The target is a FimD/PapC C-terminal domain-containing protein from Escherichia coli, modelled with this sequence: VNVGNKAIITLIQKNGEPVQFGSVVTLDSENSINSSIVADQGQVYMSGLPEEDTLIAQWGEEASQKCKTNYKLQNKTAKFSELTLQCQ

The starting binder is a nanobody, numbered sequentially along its chain: QVQLVESGGGLVQAGGSLRLSCAASGFDISGYYAWWYRQAPGKEREWVAAIDPDGDVTWYADSVKGRFTISRDNAKNTVYLQMNSLKPEDTAVYYCNVLRVLRGHRLKRYWGQGTQVTVSA

This is the structural model for those sequences.
Amino acid sequence: VNVGNKAIITLIQKNGEPVQFGSVVTLDSENSINSSIVADQGQVYMSGLPEEDTLIAQWGEEASQKCKTNYKLQNKTAKFSELTLQCQ
Amino acid sequence: QVQLVESGGGLVQAGGSLRLSCAASGFDISGYYAWWYRQAPGKEREWVAAIDPDGDVTWYADSVKGRFTISRDNAKNTVYLQMNSLKPEDTAVYYCNVLRVLRGHRLKRYWGQGTQVTVSA
Repeated sequence: VNVGNKAIITLIQKNGEPVQFGSVVTLDSENSINSSIVADQGQVYMSGLPEEDTLIAQWGEEASQKCKTNYKLQNKTAKFSELTLQCQ
Repeated sequence: QVQLVESGGGLVQAGGSLRLSCAASGFDISGYYAWWYRQAPGKEREWVAAIDPDGDVTWYADSVKGRFTISRDNAKNTVYLQMNSLKPEDTAVYYCNVLRVLRGHRLKRYWGQGTQVTVSA
């Protein structure tokens, strides 16, 4: 069973505001259902993450209601990472 | 026909409790994320709580943590919001919204029509 990596990721928009509560986060490289929900202050808990990918945060279907950010997990032996990323 | 119908709203005194229901018909809610949000007159809508498709993970706005509980009963095709220790500032129309993530990062979303909650001092 592949558990994948776990992380708490803080998503910050270009204007400096956190990505809004309730946004859905998915992985760009996977045609999968791996997803999560942004909580307060832009924080999202993700599991089953590959070591690097692109996160897509969406709060609607319009282009202005989406943003993307790349991530790369730095410590390959750690089971849990914390990152803050700018989502554009 | 596909519908989401909220119920359980009403007038309640501060400190009281209400339980809202969001019942789905015409589709199976079990594969969907569910949200409750609220909108008071003259204000922007505010997300309140969310629950994942299996009911394993829940999310809450800081303003309701410890007072509200989101839950689901997939066998009854329904999502609930238990609201305890209600305050006048909780007065709003409460809406449910459900969302399924499809292949290709597409989203399938349904909206309810809302139920009024009024909390008197």

The target site combines strands carrying G22, V24, T26, S35, I37, A39 and Q58 with loops at Q20–F21, D28–I33 and W59–E61. All structures and effects here come from computation, not from experiments. Each mutant is compared with the reference, the best design so far, beginning with the starting nanobody.

What does A50->S do in the binder's CDR2? It is predicted to diminish binding. Neither the starting nanobody nor this mutant can be placed reliably on the target, so contacts cannot say why.

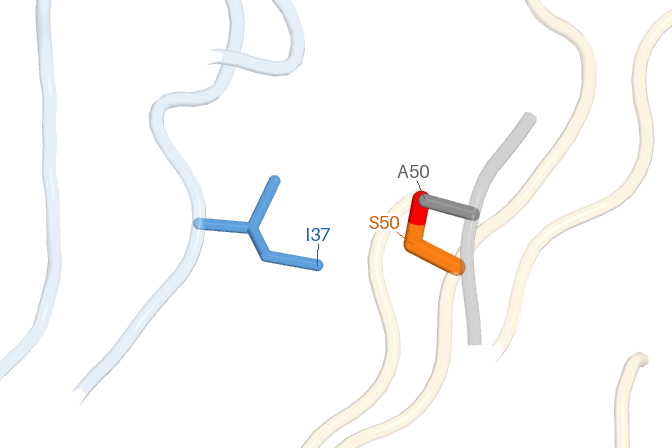
A50->S near target I37, with the old side chain gray, the new one orange and the target blue. In every panel, a dashed line is a polar contact in that particular model; some don't hold up in repeat predictions, and the text doesn't count them.

How do L99->K, R103->K and L107->F fare in CDR3? Predicted binding is weaker. Two leucines give way to a charge and a ring, but the binding mode remains too uncertain to interpret.

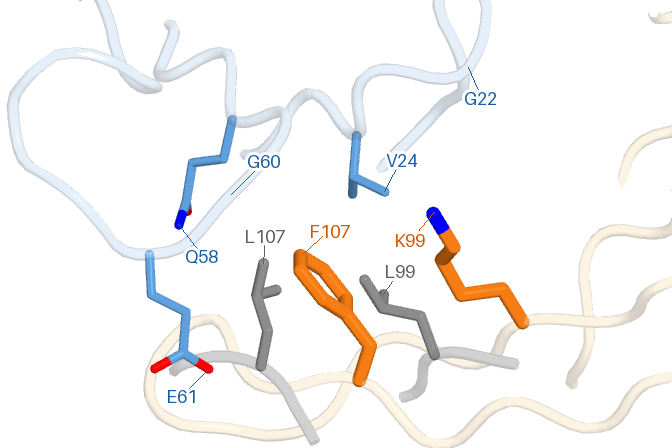
L107->F and L99->K with target G22, V24, Q58, G60 and E61.

What about Y33->I in CDR1, with V101->L and L107->K in CDR3? The combination is predicted to be deleterious, again without a dependable structure to explain it.

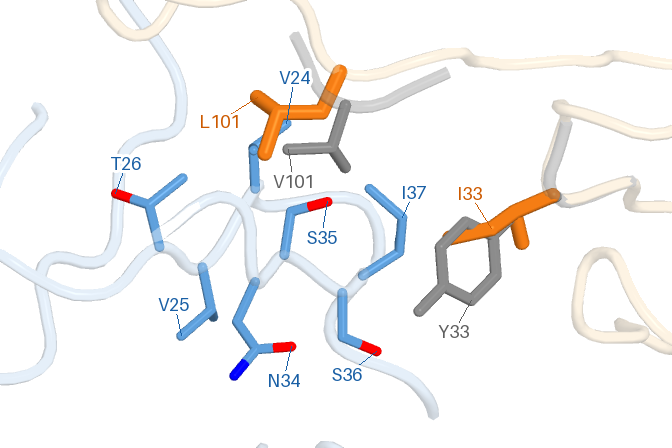
Y33->I and V101->L with target V24–T26 and N34–I37, the old binder overlaid on the new pose.

Does D56->E in CDR2 make a difference? It is predicted to be about neutral. The side chain lengthens but keeps its charge, the placement stays unresolved, and the starting nanobody remains the reference.

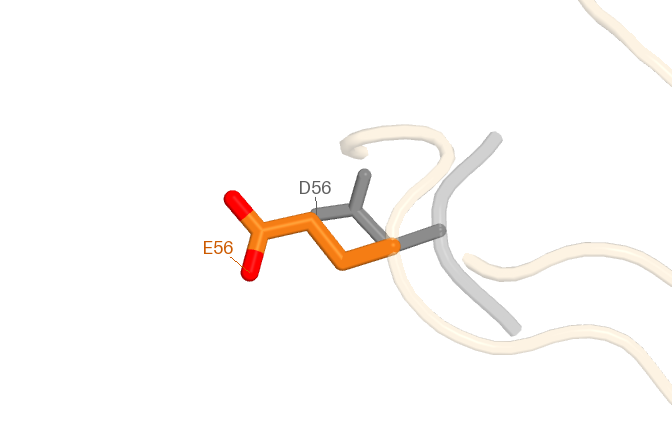
D56->E, with no target residue close enough to draw.

What happens with A50->I, R103->S and H105->F? These CDR2 and CDR3 mutations are predicted to diminish binding. They make the binder more hydrophobic without settling it onto the target.

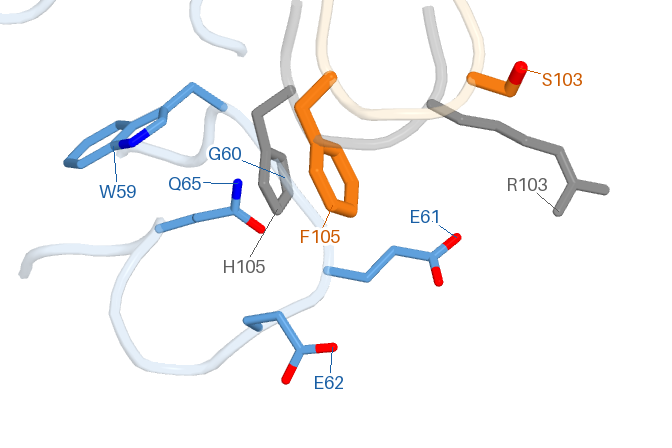
H105->F and R103->S with target W59–E62 and Q65, the old binder overlaid on the new pose.

And if D56->E comes with V57->R and R109->W? Predicted binding is far stronger, and this mutant becomes the reference. A well-defined complex emerges, with CDR3's W109 lying against target V24 and E61. In CDR2, R57 grazes target S36 and Y45, while E56 makes no lasting contact. The broad tryptophan ring is a plausible anchor, though its contribution cannot be separated from those of the other mutations.

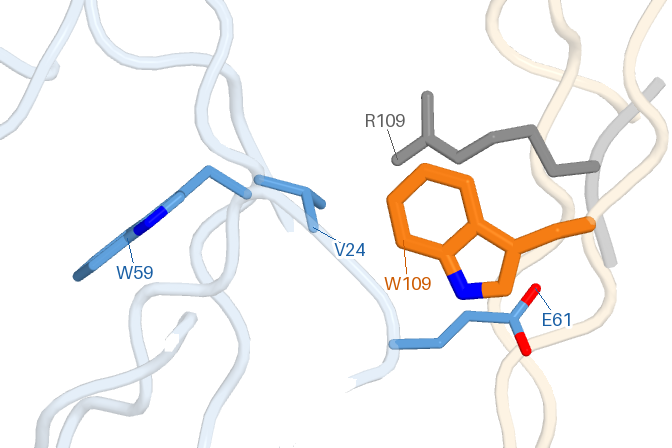
R109->W with target V24, W59 and E61.

What is the effect of Y33->F? It is predicted to be deleterious. The ring still rests on target S35 and I37, but the tyrosine's hydrogen bonds to the S35 side chain and backbone disappear. Although contacts also change elsewhere, the missing hydroxyl is the simplest explanation.

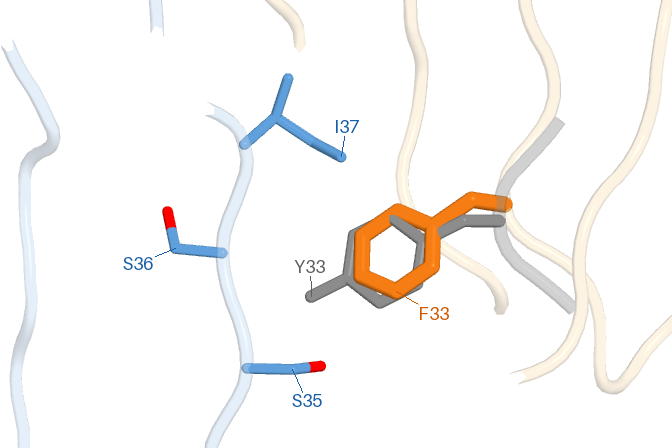
Y33->F beside target S35, S36 and I37.

How does the binder respond to R103->G? This mutation is predicted to boost binding and is carried forward. Both arginine and glycine only skim the target loop around E30–I33, but the binder's neighbouring G104 gains a backbone-to-backbone hydrogen bond with target S32. Glycine's flexibility probably lets CDR3 turn into position for that bond.

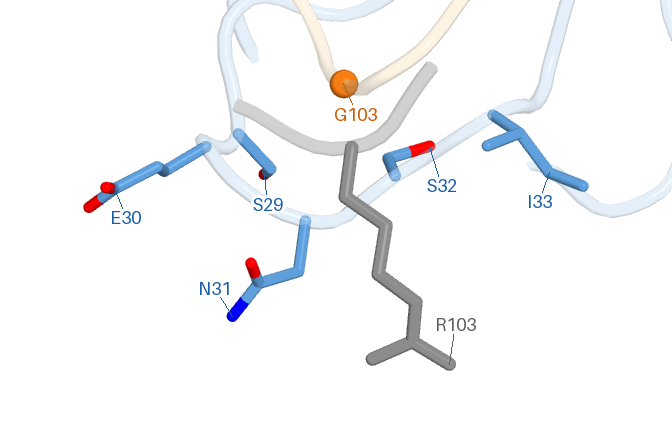
R103->G beside the target's S29–I33 loop.

What if that position then changes by G103->E? Predicted binding is much weaker, so the glycine stays. The glutamate brushes only target N31, and binder G104 loses its bond to S32. Framework contacts from A61 to target F21 and from W111 to target E61 also vanish. A stiffer turn could be responsible, perhaps compounded by repulsion from target E30.

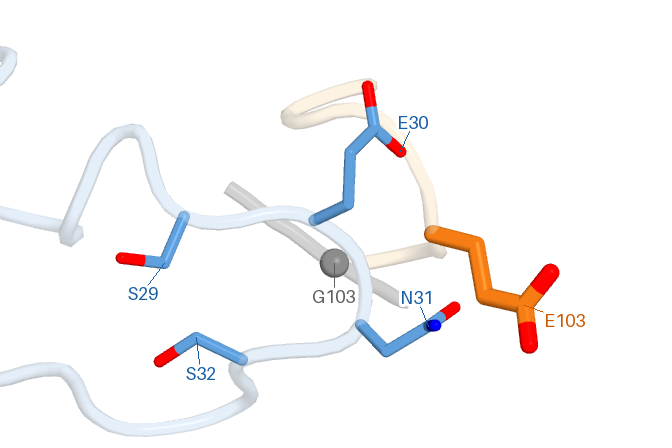
G103->E with target S29, E30, N31 and S32.

Where do Y33->H, V101->H and G103->A lead? They are predicted to be strongly deleterious, and the complex loses its defined arrangement. In the reference, Y33 bonds to target S35, V101 sits against target T26 and I33, and G103 lies beside the target loop. Disturbing any of these could contribute.

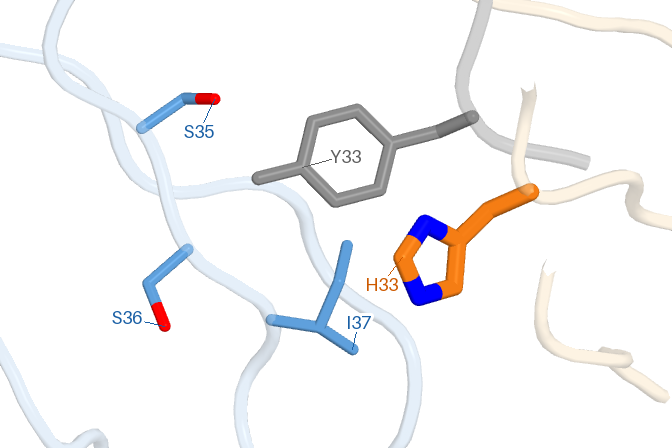
Y33->H with target S35, S36 and I37.

What comes of G31->D, D54->S and L99->A, one in each CDR? Predicted binding is stronger, and all three enter the reference. Positions 31 and 54 have no stable target contact before or after, and shortening L99 removes its contact with target V24. The gains lie elsewhere: framework W47 meets target W59, and the backbones of binder D62 and H105 hydrogen-bond to target D40 and Q58, respectively. The smaller alanine may let the surfaces settle together, but no mutant tests it alone.

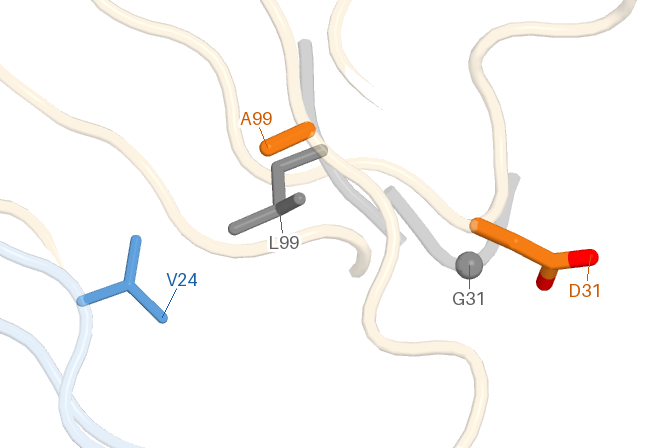
L99->A and G31->D, with target V24.

How about A50->M, R57->W and R106->E? Together they are predicted to diminish binding sharply. Where the old residues made only glancing contacts, M50 presses against target A39 and W57 against I8, Y45 and F80. Position 106 loses its light touch on target E30. The whole binder shifts, with Y33 trading its bond to target S35 for one to S36, and W35 losing its bond to the target G22 backbone. The added bulk seems to win new contacts at the expense of the established fit.

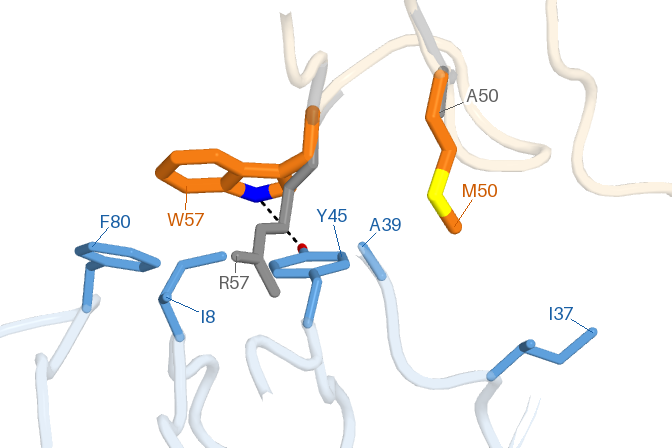
R57->W and A50->M with target I8, I37, A39, Y45 and F80, the old binder overlaid on the new pose.

What does L107->N do on its own? Predicted binding is far weaker, with no reliable placement left. The leucine covers target V24 and Q58, and a polar amide is probably a poor substitute against the valine's hydrocarbon surface.

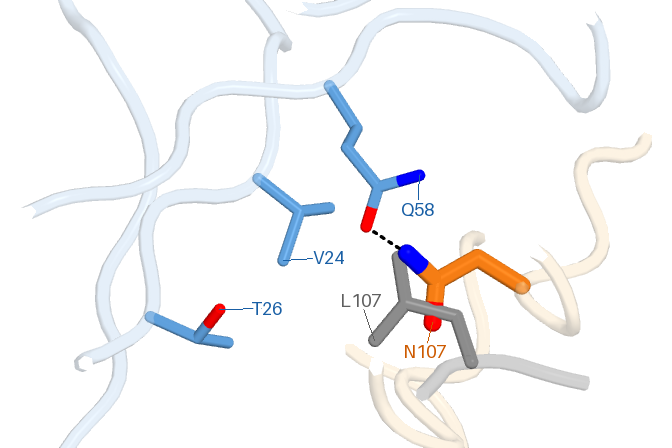
L107->N with target V24, T26 and Q58.

How does L107->I fare alongside L102->N and G103->S? This set is predicted to be deleterious. Isoleucine preserves the packing with target V24 and Q58, while positions 102 and 103 still lightly touch the target loop around S32 and I33. The contacts change too little to explain the loss.

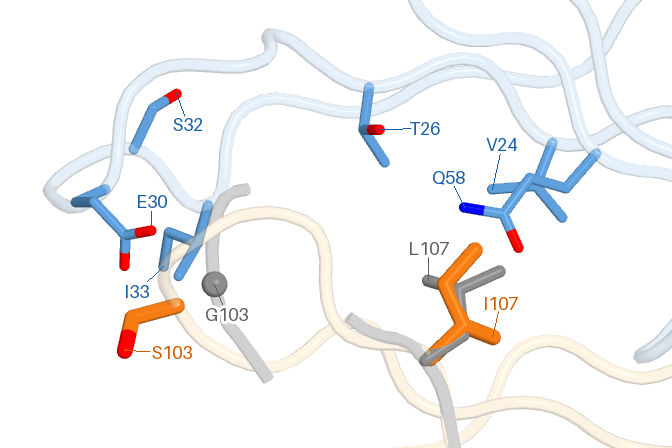
L107->I and G103->S with target V24, T26, E30, S32, I33 and Q58.

And when L107->I accompanies V101->Y and W109->Y? Predicted binding is much weaker, and the binder's position becomes uncertain. In the reference, V101 fits against target T26 and I33, and W109 now spans target W59, G60 and E61. Tyrosine may be too large for the first spot or too small for the second.

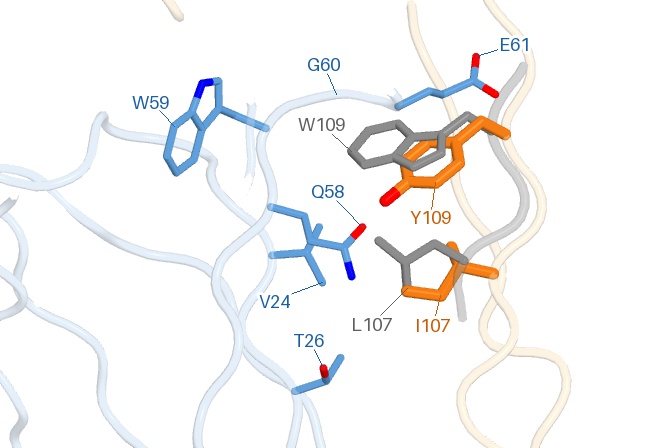
W109->Y and L107->I with target V24, T26 and Q58–E61, the mutant overlaid on the reference pose.

What follows from R57->K and W59->Y in CDR2, plus G103->K? They are predicted to diminish binding greatly. The binder's W59 lies across target F21, I37 and A39 and hydrogen-bonds to the I37 backbone. Tyrosine keeps the F21 and I37 packing but loses both A39 and the bond, while the lysines, like the residues they replace, make only marginal contact. Losing the indole, the flexible glycine or both could account for the drop.

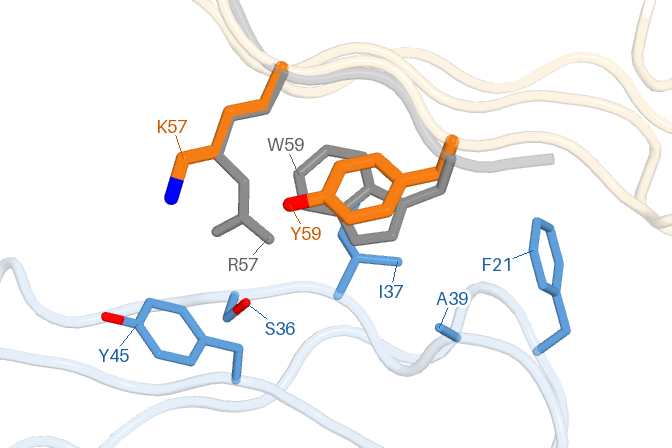
W59->Y and R57->K with target F21, S36, I37, A39 and Y45.

Suppose W59->Y is combined with G104->Y and W109->T instead? The mutant is predicted to be highly deleterious and has no clear binding mode. It replaces both tryptophans along with G104, whose backbone bonds to target T26, S29 and S32 in the reference. A ring may not fit so close to that loop, though the three effects cannot be untangled.

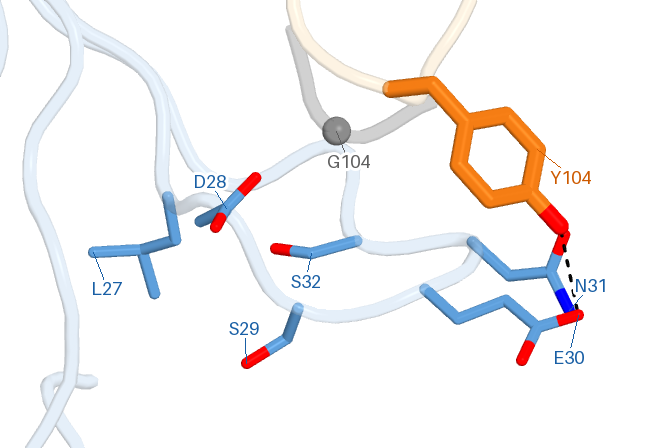
G104->Y with target L27–S32.

What do Y33->R, G103->A and G104->I do together? Predicted binding is far weaker, and the complex is again poorly defined. Arginine removes the ring that lies on target S35 and I37, and replacing both glycines probably restricts the turn that bonds to the target loop.

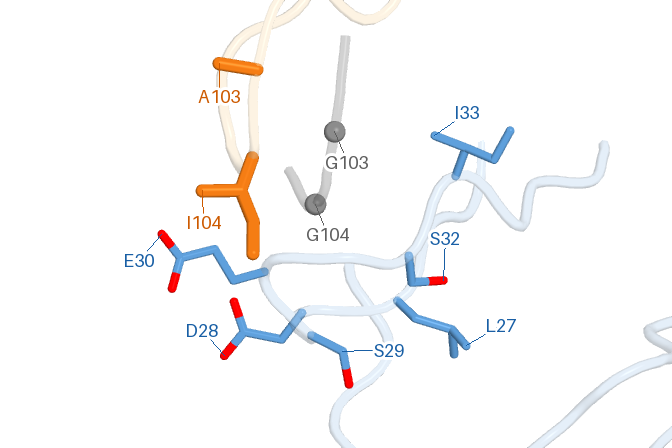
G104->I and G103->A with target L27–E30, S32 and I33.

The best design overall carries G31->D, D54->S, D56->E, V57->R, L99->A, R103->G and R109->W. It has a confidently modelled interface and far stronger predicted binding than the start.

Its sequence is: QVQLVESGGGLVQAGGSLRLSCAASGFDISDYYAWWYRQAPGKEREWVAAIDPSGERTWYADSVKGRFTISRDNAKNTVYLQMNSLKPEDTAVYYCNVARVLGGHRLKWYWGQGTQVTVSA

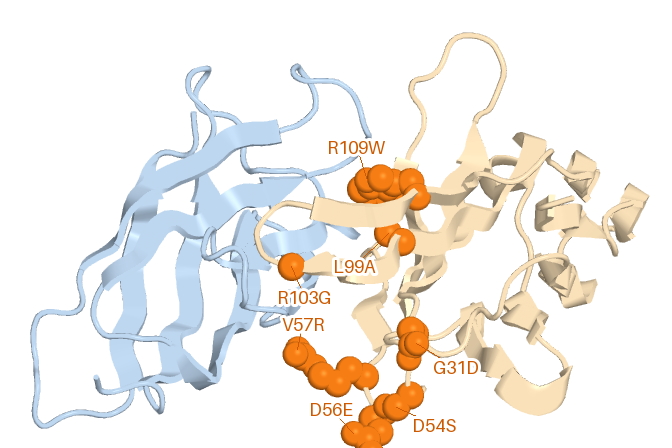
The final complex, with the target pale blue, the binder pale orange and side chains that differ from the start as orange spheres.

For this target, the predictions favor broad aromatic side chains, several of which also hydrogen-bond. Binder Y33, W35 and W59 surround target I37 while bonding to target S35 and the G22 and I37 backbones, respectively. Framework W47 and A61 cover target F21, and binder W109 and W111 lie along the target's W59–E61 loop. Aliphatic residues complete the surface, with L107 on target V24 and V101 on target T26 and I33. At binder positions 103 and 104, the predictions favor glycines, apparently so that the backbone itself can meet the target loop around S32.

Single mutations give the firmest support to tyrosine at 33, glycine at 103 and a hydrophobic residue at 107. The other preferences rest on modelled contacts and combined mutations. The predictions argue against removing the Y33 hydroxyl, making 107 polar or adding side chains to the glycine pair and, less directly, against shrinking the binder's W59 or W109 or crowding positions 50 and 57 merely to add contacts.